Reading the interface between a nanobody and an oyster protein

The surface this nanobody covers is a stretch of strands and neighbouring loops, rich in tyrosines and dotted with histidines and charged side chains. It belongs to a carboxypeptidase N subunit 2-like protein from the oyster family, Ostreidae, and the sequence shown may be just one domain.

Target: MMQLVVLLSVVLSVLYSRETDACPDGCSCGNSSECDGTYVDCAYKGLSGVPTNISTDTCHLELGGNQITVIPNGIFDIMVNLQYLYLYTNQITVLPTGIFNTLVNLKYLYFHENKITVLPDGMFDTLVNLQRLILSSNKITTLPDGIFDTLVNLHEL

Starting nanobody: QVQLQESGGGLVQAGSSLRLACAATGSIIHIPLMGWYRQAPGKQRGMVAIIRHFGSTEYADSVKGRFTISRDNAKNTVYLQMNSLKPEDTATYYCHADILPDDSPSGGDEDYWGQGTQVTVSS

Structure prediction before any mutation:
């Protein structure tokens, strides 16, 4: 009984450590003081794509100031604790449909200074906790009807 | 409206230390990057050190092991601790920050520069 409980505790600790210790090469990671989880700071690192080794308990993801062009479908889906997502100052042209759908805890979403031309319908529909959305300095000419309707906590910038 | 204000320069002897500080003031949303650059007479302005929001740093090779950049996000202030100063460190030191101000004219991040503070290291 005691040996099995200790073994299960070690196994769970190892699994948890591997997820929380994941840090993309060249980035800085640690426990966040701003949210419950890990920060991943990859700002101004010359990245050409979104890194894949991001911990699932990440609550703050800083990808700004890079050269990212493509956001892979579903890349954020497992980061359900994400509260701060910064994608500003990149070269993103397309945001995949549903890319933010699992991020129900998101408070700040910055993707200003990109090359986005179209926002998919319902892009922000699940982001009911969003407080700040910054999308300026893109190539967007029209907005889908009702794109902001669920954003009841938003401070518009 | 957003401004960078530097302090801490001066005239010191070789082997001495100085600490520079730079505070960003105004209506600021986010400061992803702060740093220090320097320019000696007849030279181009060059990076000395940069620091990101959560504290990761980069240094010019000529200052590694002697200079330490740090940042206090509550005060929007960056510091440069300069140890083991050499005459070759003599320059005007400029604070730099990449800042998203609350009222950005471009709708995005802007580069801000301080006015410069002189550091002179005599042998």
């Amino acid at each position: 009984m005691m040996q099995l409980v200790v073994l299960l505790s070690v196994v769970l600790s190892v699994l948890y450590s591997r997820e929380t210790d994941a840090c993309p090469d060249g980035c800085s990671c640690g426990n966040s003081s701003e949210c419950d989880g890990t920060y991943v700071d990859c700002a101004y690192k010359g990245l050409s794509g979104v890194p894949t080794n991001i911990s699932t308990d990440t609550c703050h993801l800083e990808l700004g100031g890079n050269q990212i062009t493509v956001i892979p479908n579903g890349i954020f889906d497992i980061m359900v604790n994400l509260q701060y997502l910064y994608l500003y100052t990149n070269q993103i042209t397309v945001l995949p449909t549903g890319i933010f759908n699992t991020l129900v805890n998101l408070k700040y979403l910055y993707f200003h200074e990109n090359k986005i031309t179209v926002l998919p319908d319902g892009m922000f529909d699940t982001l009911v906790n969003l407080q700040r959305l910054i999308l300026s300095s893109n190539k967007i000419t029209t907005l889908p009807d009702g794109i902001f309707d669920t954003l009841v906590n938003l401070h518009e910038l | 409206q957003v401004q960078l204000q530097e302090s801490g320069g001066g005239l010191v002897q070789a082997g001495s230390s100085l600490r520079l500080a730079c505070a960003a003031t105004g209506s600021i949303i986010h400061i992803p990057l702060m740093g220090w650059y320097r320019q000696a007479p007849g030279k181009q302005r060059g990076m000395v050190a940069i620091i990101r929001h959560f504290g990761s740093t980069e240094y010019a090779d000529s200052v590694k092991g002697r200079f330490t950049i740090s940042r206090d996000n509550a005060k929007n202030t960056v510091y440069l601790q300069m140890n083991s100063l050499k005459p070759e460190d003599t320059a005007t030191y400029y604070c730099h920050a990449d800042i998203l101000p609350d009222d950005s004219p471009s709708g995005g991040d802007e580069d801000y520069w301080g006015q410069g503070t002189q550091v002179t290291v005599s042998s």

All structures and binding effects described here are computer predictions, with no laboratory measurement behind them. Residues are numbered sequentially along each chain, not by an antibody scheme. Mutated residues belong to the nanobody, whose binding loops are CDR1, CDR2 and CDR3, and the residues they touch belong to the target. Each step alters the current lead, initially the starting nanobody, and is compared with it.

Problem. CDR1's Ile29 lies against the target's Tyr110 and Ile134, and Leu33 against Tyr44, while CDR2's Ser56 grazes Ser28. What follows from Ile29 to Asn, Leu33 to Asp and Ser56 to Ala?

Solution. The modelled interaction gets much weaker, with no reliable placement of the nanobody. Putting polar groups where hydrocarbon meets tyrosine rings is a plausible cause. The starting design stays.

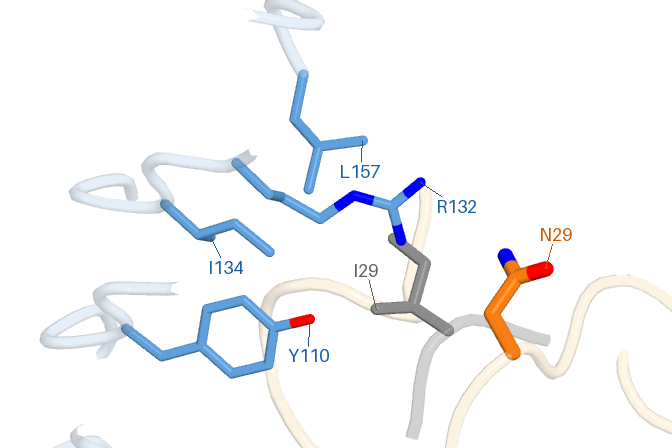
Ile29 to Asn, overlaid on the earlier pose near target Tyr110 and Ile134, with the old side chain gray, the new one orange and target residues blue. In every panel, a dashed line is a polar contact in that particular model; some don't hold up in repeat predictions, and the text doesn't count them.

Problem. Leu33 touches Tyr44. CDR2's Arg52 rests on Asp41 and Lys45 and hydrogen-bonds to the backbone of Ala43 and Tyr44. CDR3's Gly108 skims His112, Glu113, Ser136 and Ser137. How does the design fare with Leu33 to Tyr, Arg52 to Asn and Gly108 to Ala?

Solution. These mutations are predicted to diminish binding sharply, and no dependable pose emerges. Asparagine may be too short to reach the backbone that arginine holds, though its effect is not isolated.

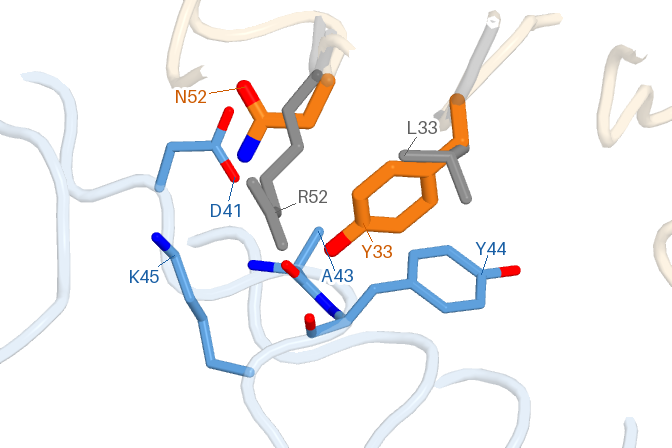
Arg52 to Asn and Leu33 to Tyr, overlaid on the earlier pose near target Asp41, Ala43, Tyr44 and Lys45.

Problem. CDR1's Pro32 sits against Tyr44 and Tyr88, Ser56 brushes Ser28, and the backbone of CDR3's Ser106 hydrogen-bonds to Ser137. What happens with Pro32 to Ile, Ser56 to Tyr and Ser106 to Gly?

Solution. Predicted binding falls steeply, leaving the pose uncertain. Removing a proline and adding a glycine could loosen both loops, and tyrosine adds considerable bulk.

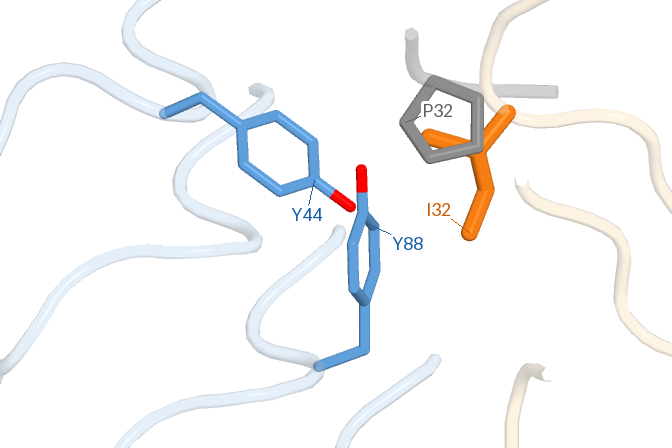
Pro32 to Ile, with target Tyr44 and Tyr88.

Problem. CDR2's Phe54 contacts Glu34, Tyr39, Asp41 and His60, and CDR3's Gly107 makes a backbone hydrogen bond to Ser136. What do Phe54 to Leu and Gly107 to Thr do?

Solution. The modelled interaction becomes far weaker, without a trustworthy pose. Branched threonine may not adopt glycine's backbone shape, but this pair cannot separate the effects. The lead is still the starting design.

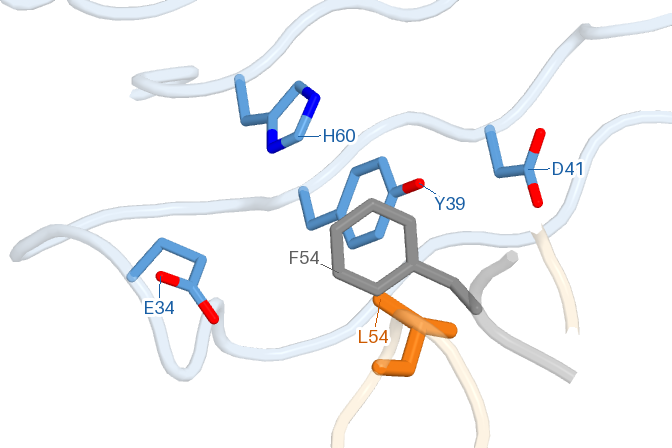
Phe54 to Leu, with target Glu34, Tyr39, Asp41 and His60.

Problem. Leu33 meets Tyr44, CDR3's Asp102 has no lasting partner, and Gly108 hovers near Glu113 and Ser137. What is the effect of Leu33 to Phe, Asp102 to Glu and Gly108 to Ser?

Solution. The set is predicted to diminish binding and is dropped. Phe33 keeps Tyr44, Glu102 remains unengaged, and Ser108 touches Glu113 and hydrogen-bonds to Ser137. The nanobody's Ile29, however, leaves Ile134, a loss that may outweigh the new polar bond.

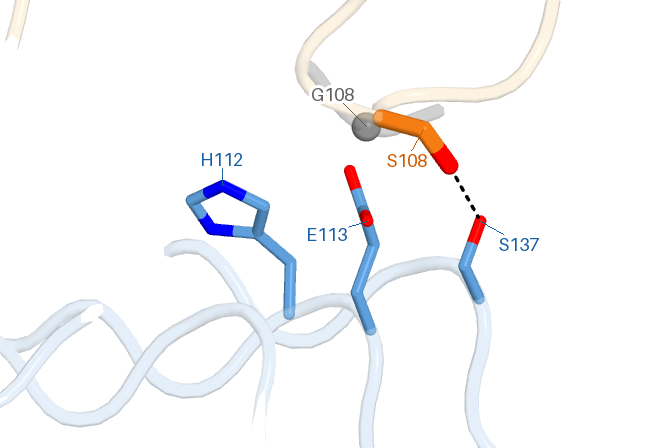
Gly108 to Ser, with target His112, Glu113 and Ser137.

Problem. Phe54 lies on Glu34, Tyr39, Asp41 and His60, and Asp102 is unengaged. CDR3's Asp109 hydrogen-bonds to His112 and has a backbone bond with Glu113. What comes of Phe54 to Leu, Asp102 to Arg and Asp109 to Phe?

Solution. Together they are predicted to boost binding greatly, and this variant becomes the current lead. The pose shifts. Leu54 fits against Ser28, Cys29, Tyr39 and Asp41, with a backbone hydrogen bond to Asp41. Arg102 makes a backbone bond with Arg132 despite their like charges. Phe109 nestles among Tyr86, Tyr88, Tyr110 and His112, with a backbone bond to the last. The nanobody's His30 and His53 gain Tyr39, while His30 leaves Tyr88 and Ile29 leaves Tyr110 and Ile134. A ring probably suits the aromatic cluster better than a carboxylate, but the credit is shared. Leu54 also appears in the previous pairing with Thr107, so context evidently matters.

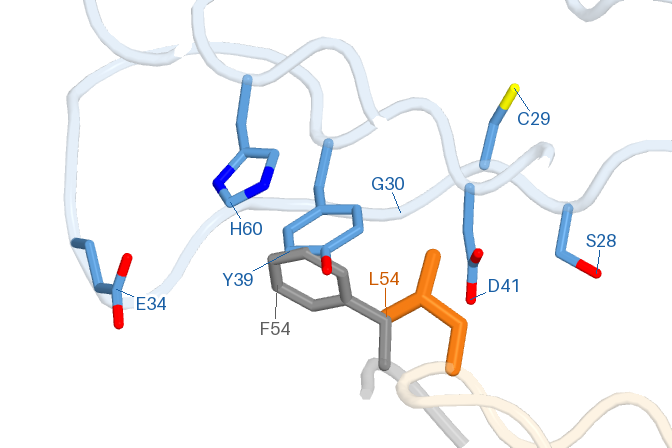
Phe54 to Leu, with target Ser28, Cys29, Tyr39, Asp41 and His60.

Problem. Leu54 now occupies the patch from Ser28 to Asp41, and Gly108 grazes Tyr110, His112 and Ile134. How do Leu54 to Pro and Gly108 to Ala compare?

Solution. The modelled interaction gets much weaker and no pose is convincing, so neither mutation is kept. Proline restricts the backbone and lacks an amide hydrogen, which could disrupt the bond to Asp41.

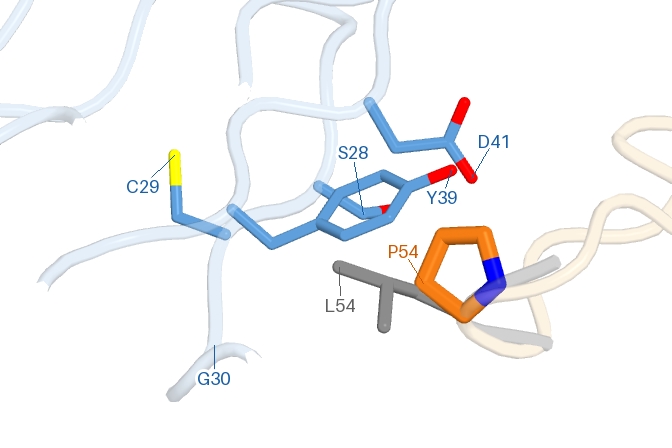
Leu54 to Pro, overlaid on the earlier pose near target Ser28, Cys29, Tyr39 and Asp41.

Problem. Leu54 covers that same patch, and Ser56 skims Ser28 and Lys45. CDR3's Asp98 rests on Tyr44 and hydrogen-bonds to it and to Tyr88. What results from Leu54 to Ser, Ser56 to Pro and Asp98 to Gly?

Solution. A large drop in binding is predicted, with no secure pose. Serine and glycine offer little packing surface, and proline may distort CDR2.

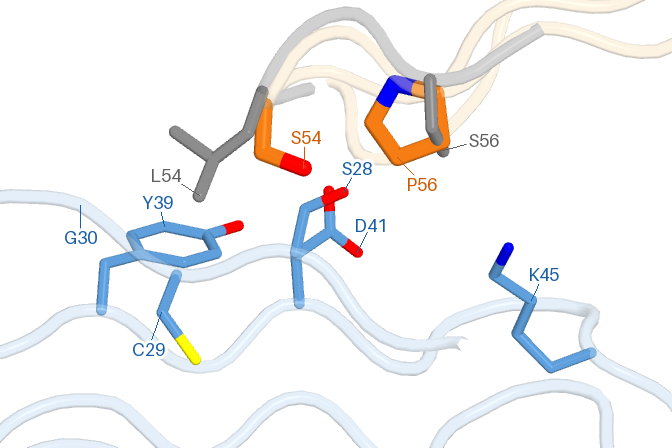
Leu54 to Ser and Ser56 to Pro, overlaid on the earlier pose near target Ser28, Tyr39, Asp41 and Lys45.

Problem. Leu33 touches Tyr44, CDR2's His53 lies on Tyr39 with a backbone bond to Asp41, and Phe109 sits in the aromatic cluster. What about Leu33 to Arg, His53 to Tyr and Phe109 to His?

Solution. The modelled interaction gets weaker, and the lead stands. In a shifted pose, Arg33 keeps Tyr44 and Tyr53 moves to Glu34 and His60. His109 touches Tyr88 and His112 and bonds with His112 and Glu113, but misses Tyr86 and Tyr110. The nanobody's His30 trades Tyr39 and Glu62 for Tyr88 and Tyr110. A smaller, more polar ring at 109 may anchor the cluster less well.

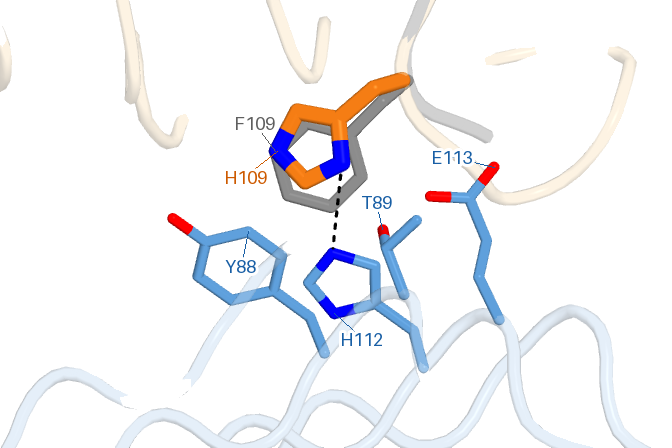
Phe109 to His, with the old binder overlaid on the new pose, near target Tyr88, His112 and Glu113.

Problem. With Leu33 on Tyr44, Leu54 beside Cys29 and Tyr39, and Phe109 in the cluster, what do Leu33 to Arg, Leu54 to Phe and Phe109 to Leu bring?

Solution. They are predicted to diminish binding severely, and the nanobody finds no reliable position. Leucine lacks the broad, flat face that seems to suit the cluster, and a ring at 54 may not fit the lead's pose.

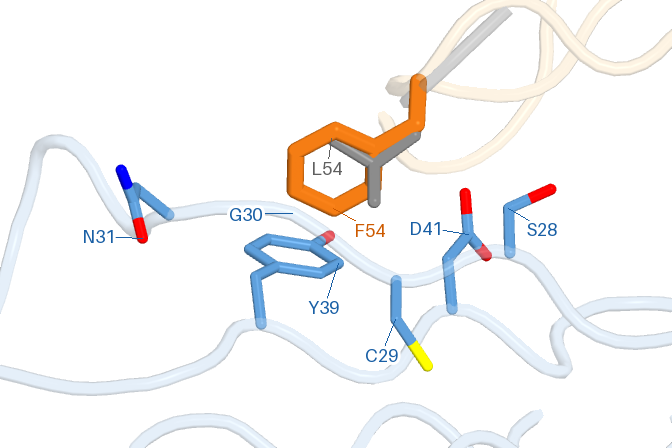
Leu54 to Phe, overlaid on the earlier pose near target Ser28, Cys29, Tyr39 and Asp41.

Problem. Arg52 holds the backbone of Ala43 and Tyr44, Gly107 brushes Tyr110, Ile134 and Glu156, and Phe109 lies among the rings. Where do Arg52 to Gln, Gly107 to His and Phe109 to Met take the design?

Solution. The modelled interaction is far weaker, and the nanobody docks differently. Gln52 hydrogen-bonds to Ser137, His107 meets Glu34, Tyr84 and Tyr86, and Met109 lies on Tyr110 with backbone bonds to it and Arg132. These contacts apparently do not replace the former anchors.

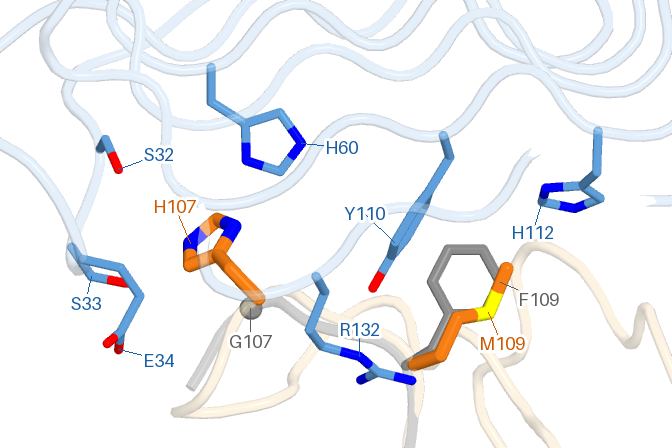
Phe109 to Met and Gly107 to His, with the old binder overlaid on the new pose, near target Glu34, Tyr110, His112 and Arg132.

Problem. His53 contacts Tyr39 and Asp41, while Asp98 rests on Tyr44 and hydrogen-bonds to Tyr44 and Tyr88. What changes with His53 to Tyr and Asp98 to Val?

Solution. The pair is predicted to boost binding, and both mutations enter the current lead. Tyr53 keeps the packing on Tyr39 and the backbone bond to Asp41. Val98 stays on Tyr44 without the hydrogen bonds, and the nanobody's His30 loses its bond to Glu62. The contacts alone do not explain the gain. Valine may avoid the cost of burying a charge, or tyrosine may cover Tyr39 better.

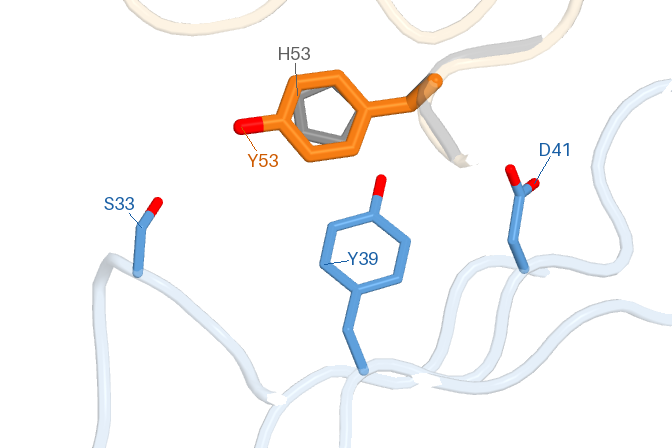
His53 to Tyr, with target Ser33, Tyr39 and Asp41.

Problem. Arg102 has a backbone bond with the like-charged Arg132, and Phe109 spans Tyr86, Tyr88, Tyr110 and His112. What is expected from Arg102 to Phe and Phe109 to Ile?

Solution. The modelled interaction weakens, so both are discarded. Phe102 preserves the backbone bond, and the nanobody's Ile29 gains Arg132. Ile109 retains Tyr88 and His112 but loses Tyr86 and Tyr110, which probably costs more than relieving the charge repulsion returns.

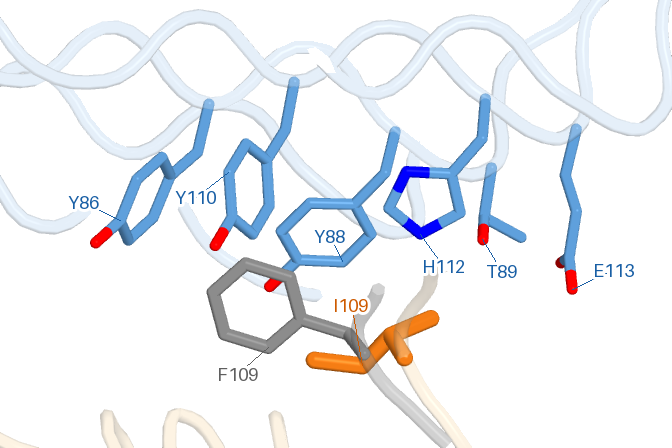
Phe109 to Ile, with target Tyr86, Tyr88, Tyr110 and His112.

Problem. Leu54 touches Ser28, Cys29, Tyr39 and Asp41, and Phe109 occupies the cluster. How do Leu54 to Phe and Phe109 to Tyr perform?

Solution. Predicted binding drops sharply, with no credible pose. Both mutations look conservative, yet a ring at 54 or an added hydroxyl at 109 could crowd a close fit.

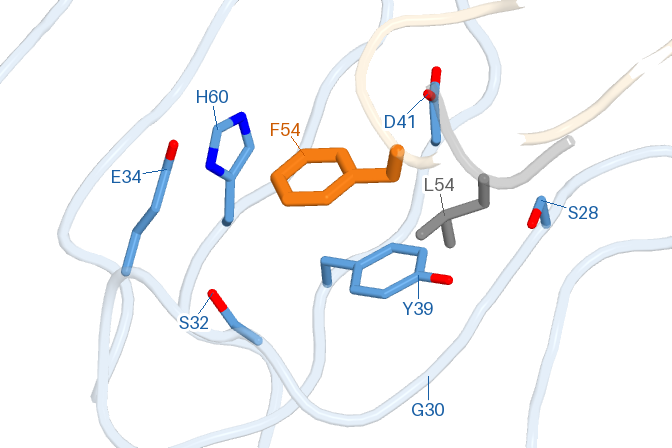
Leu54 to Phe, with target Ser28, Glu34, Tyr39, Asp41 and His60.

Problem. Arg52 lies along Lys45 and bonds to the backbone of Ala43 and Tyr44, while Tyr53 rests on Tyr39. What follows from Arg52 to Gly and Tyr53 to Leu?

Solution. These are predicted to diminish binding greatly, and the pose is unresolved. Losing arginine's hydrogen bonds and the neighbouring ring probably undermines CDR2's hold.

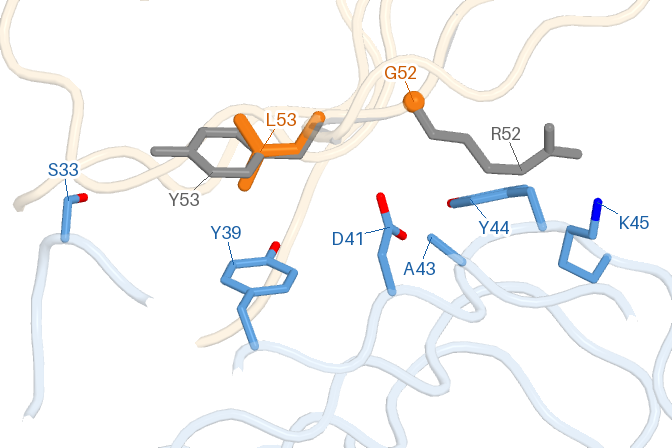
Arg52 to Gly and Tyr53 to Leu, overlaid on the earlier pose near target Tyr39, Ala43, Tyr44 and Lys45.

Problem. CDR1's His30 hydrogen-bonds to Tyr39 and lies against it and His60. Arg52 holds the Ala43 and Tyr44 backbone, and Tyr53 meets Tyr39. What happens with His30 to Tyr, Arg52 to Gln and Tyr53 to His?

Solution. The modelled interaction gets much weaker, with no dependable placement. Histidine at 53 works in earlier leads, so suspicion falls more on the larger ring at 30 or the missing arginine.

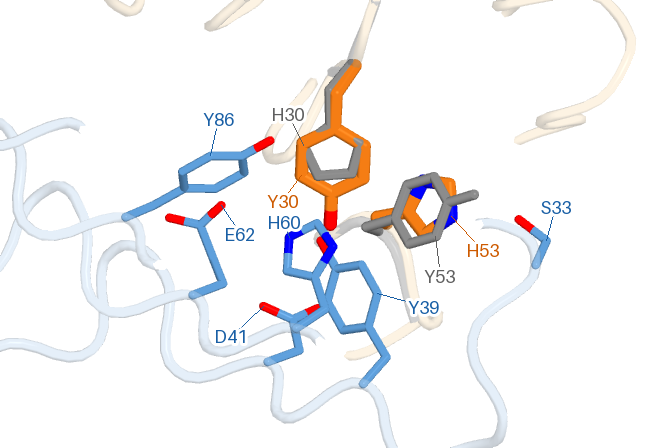
His30 to Tyr and Tyr53 to His, overlaid on the earlier pose near target Tyr39, Asp41, His60 and Glu62.

Problem. Leu33 touches Tyr44, Gly107 skims Tyr110, Ile134 and Glu156, and Gly108 skims Tyr110, His112 and Ile134. What do Leu33 to Ile, Gly107 to Pro and Gly108 to Asp achieve?

Solution. They are predicted to diminish binding, and the lead holds. Ile33 keeps Tyr44, Pro107 settles on Ile134 and Glu156, and Asp108 touches His112 and hydrogen-bonds to Ser136. Added contacts do not account for a loss; perhaps the loop needs its glycines to bend.

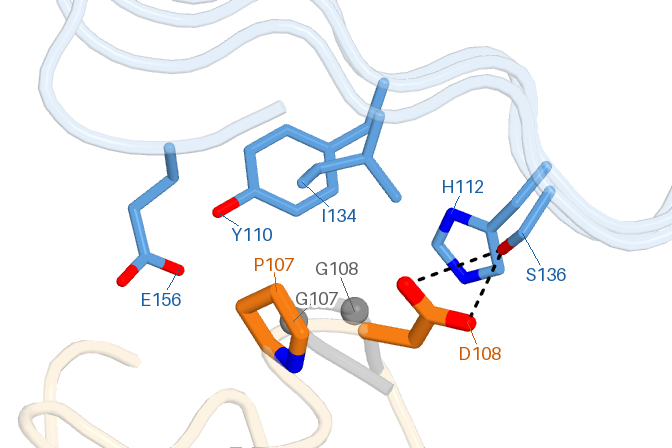
Gly107 to Pro and Gly108 to Asp, with target His112, Ile134, Ser136 and Glu156.

Problem. Leu54 sits against Ser28, Cys29, Tyr39 and Asp41, and CDR3's Pro101 grazes Arg132. What is the result of Leu54 to Arg and Pro101 to Gln?

Solution. The modelled interaction becomes far weaker and no pose is reliable. Arginine may be too long for this patch despite the nearby Asp41, and losing proline could slacken CDR3.

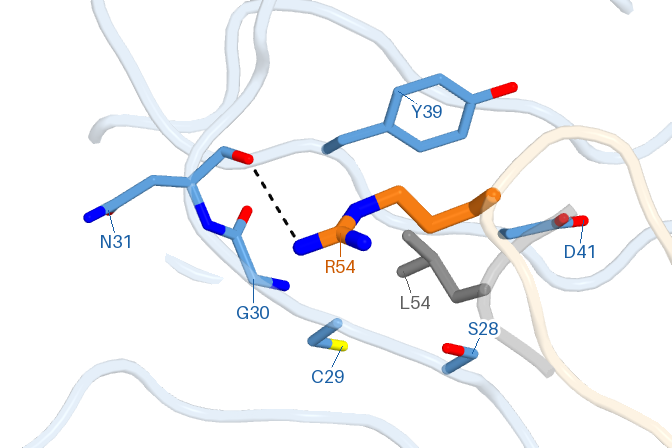
Leu54 to Arg, with target Ser28, Cys29, Tyr39 and Asp41.

The best design overall carries His53 to Tyr, Phe54 to Leu, Asp98 to Val, Asp102 to Arg and Asp109 to Phe. It is predicted to bind far better than the start, with a confidently modelled interface.

Final nanobody: QVQLQESGGGLVQAGSSLRLACAATGSIIHIPLMGWYRQAPGKQRGMVAIIRYLGSTEYADSVKGRFTISRDNAKNTVYLQMNSLKPEDTATYYCHAVILPRDSPSGGFEDYWGQGTQVTVSS

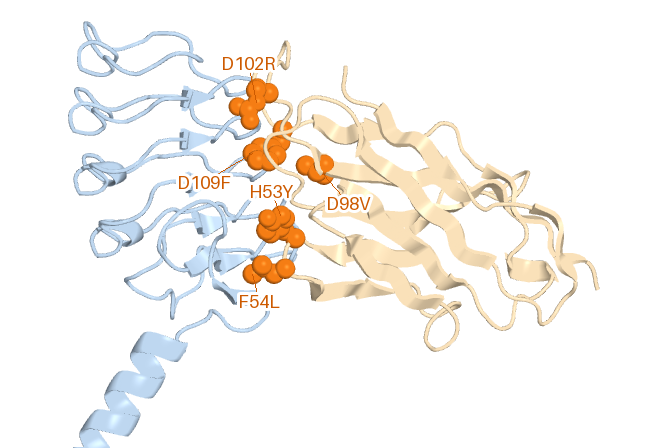
The final complex, with the target pale blue, the nanobody pale orange and side chains differing from the start as orange spheres.

The predictions favor a binder that covers the target's aromatic surface and hydrogen-bonds along its edges. Phenylalanine at 109 suits the cluster of Tyr86, Tyr88, Tyr110 and His112, with the nanobody's Leu100 also on Tyr110 and its Ile29 on Tyr108. Around the target's Tyr39, they favor histidine at 30, an aromatic ring at 53 and compact leucine at 54. The target's Tyr44 takes aliphatic side chains from Leu33 and Val98, while Arg52 reaches its backbone and that of Ala43. Position 102 bonds to Arg132 through its backbone, so its side chain may matter less.

Since mutations always come in groups, the cautions are inferences. The predictions argue against replacing Arg52, putting side chains on Gly107 and Gly108, or exchanging Leu54 and Phe109 once they are in place, even for similar residues. Extra hydrogen bonds alone do not ensure a stronger modelled interaction.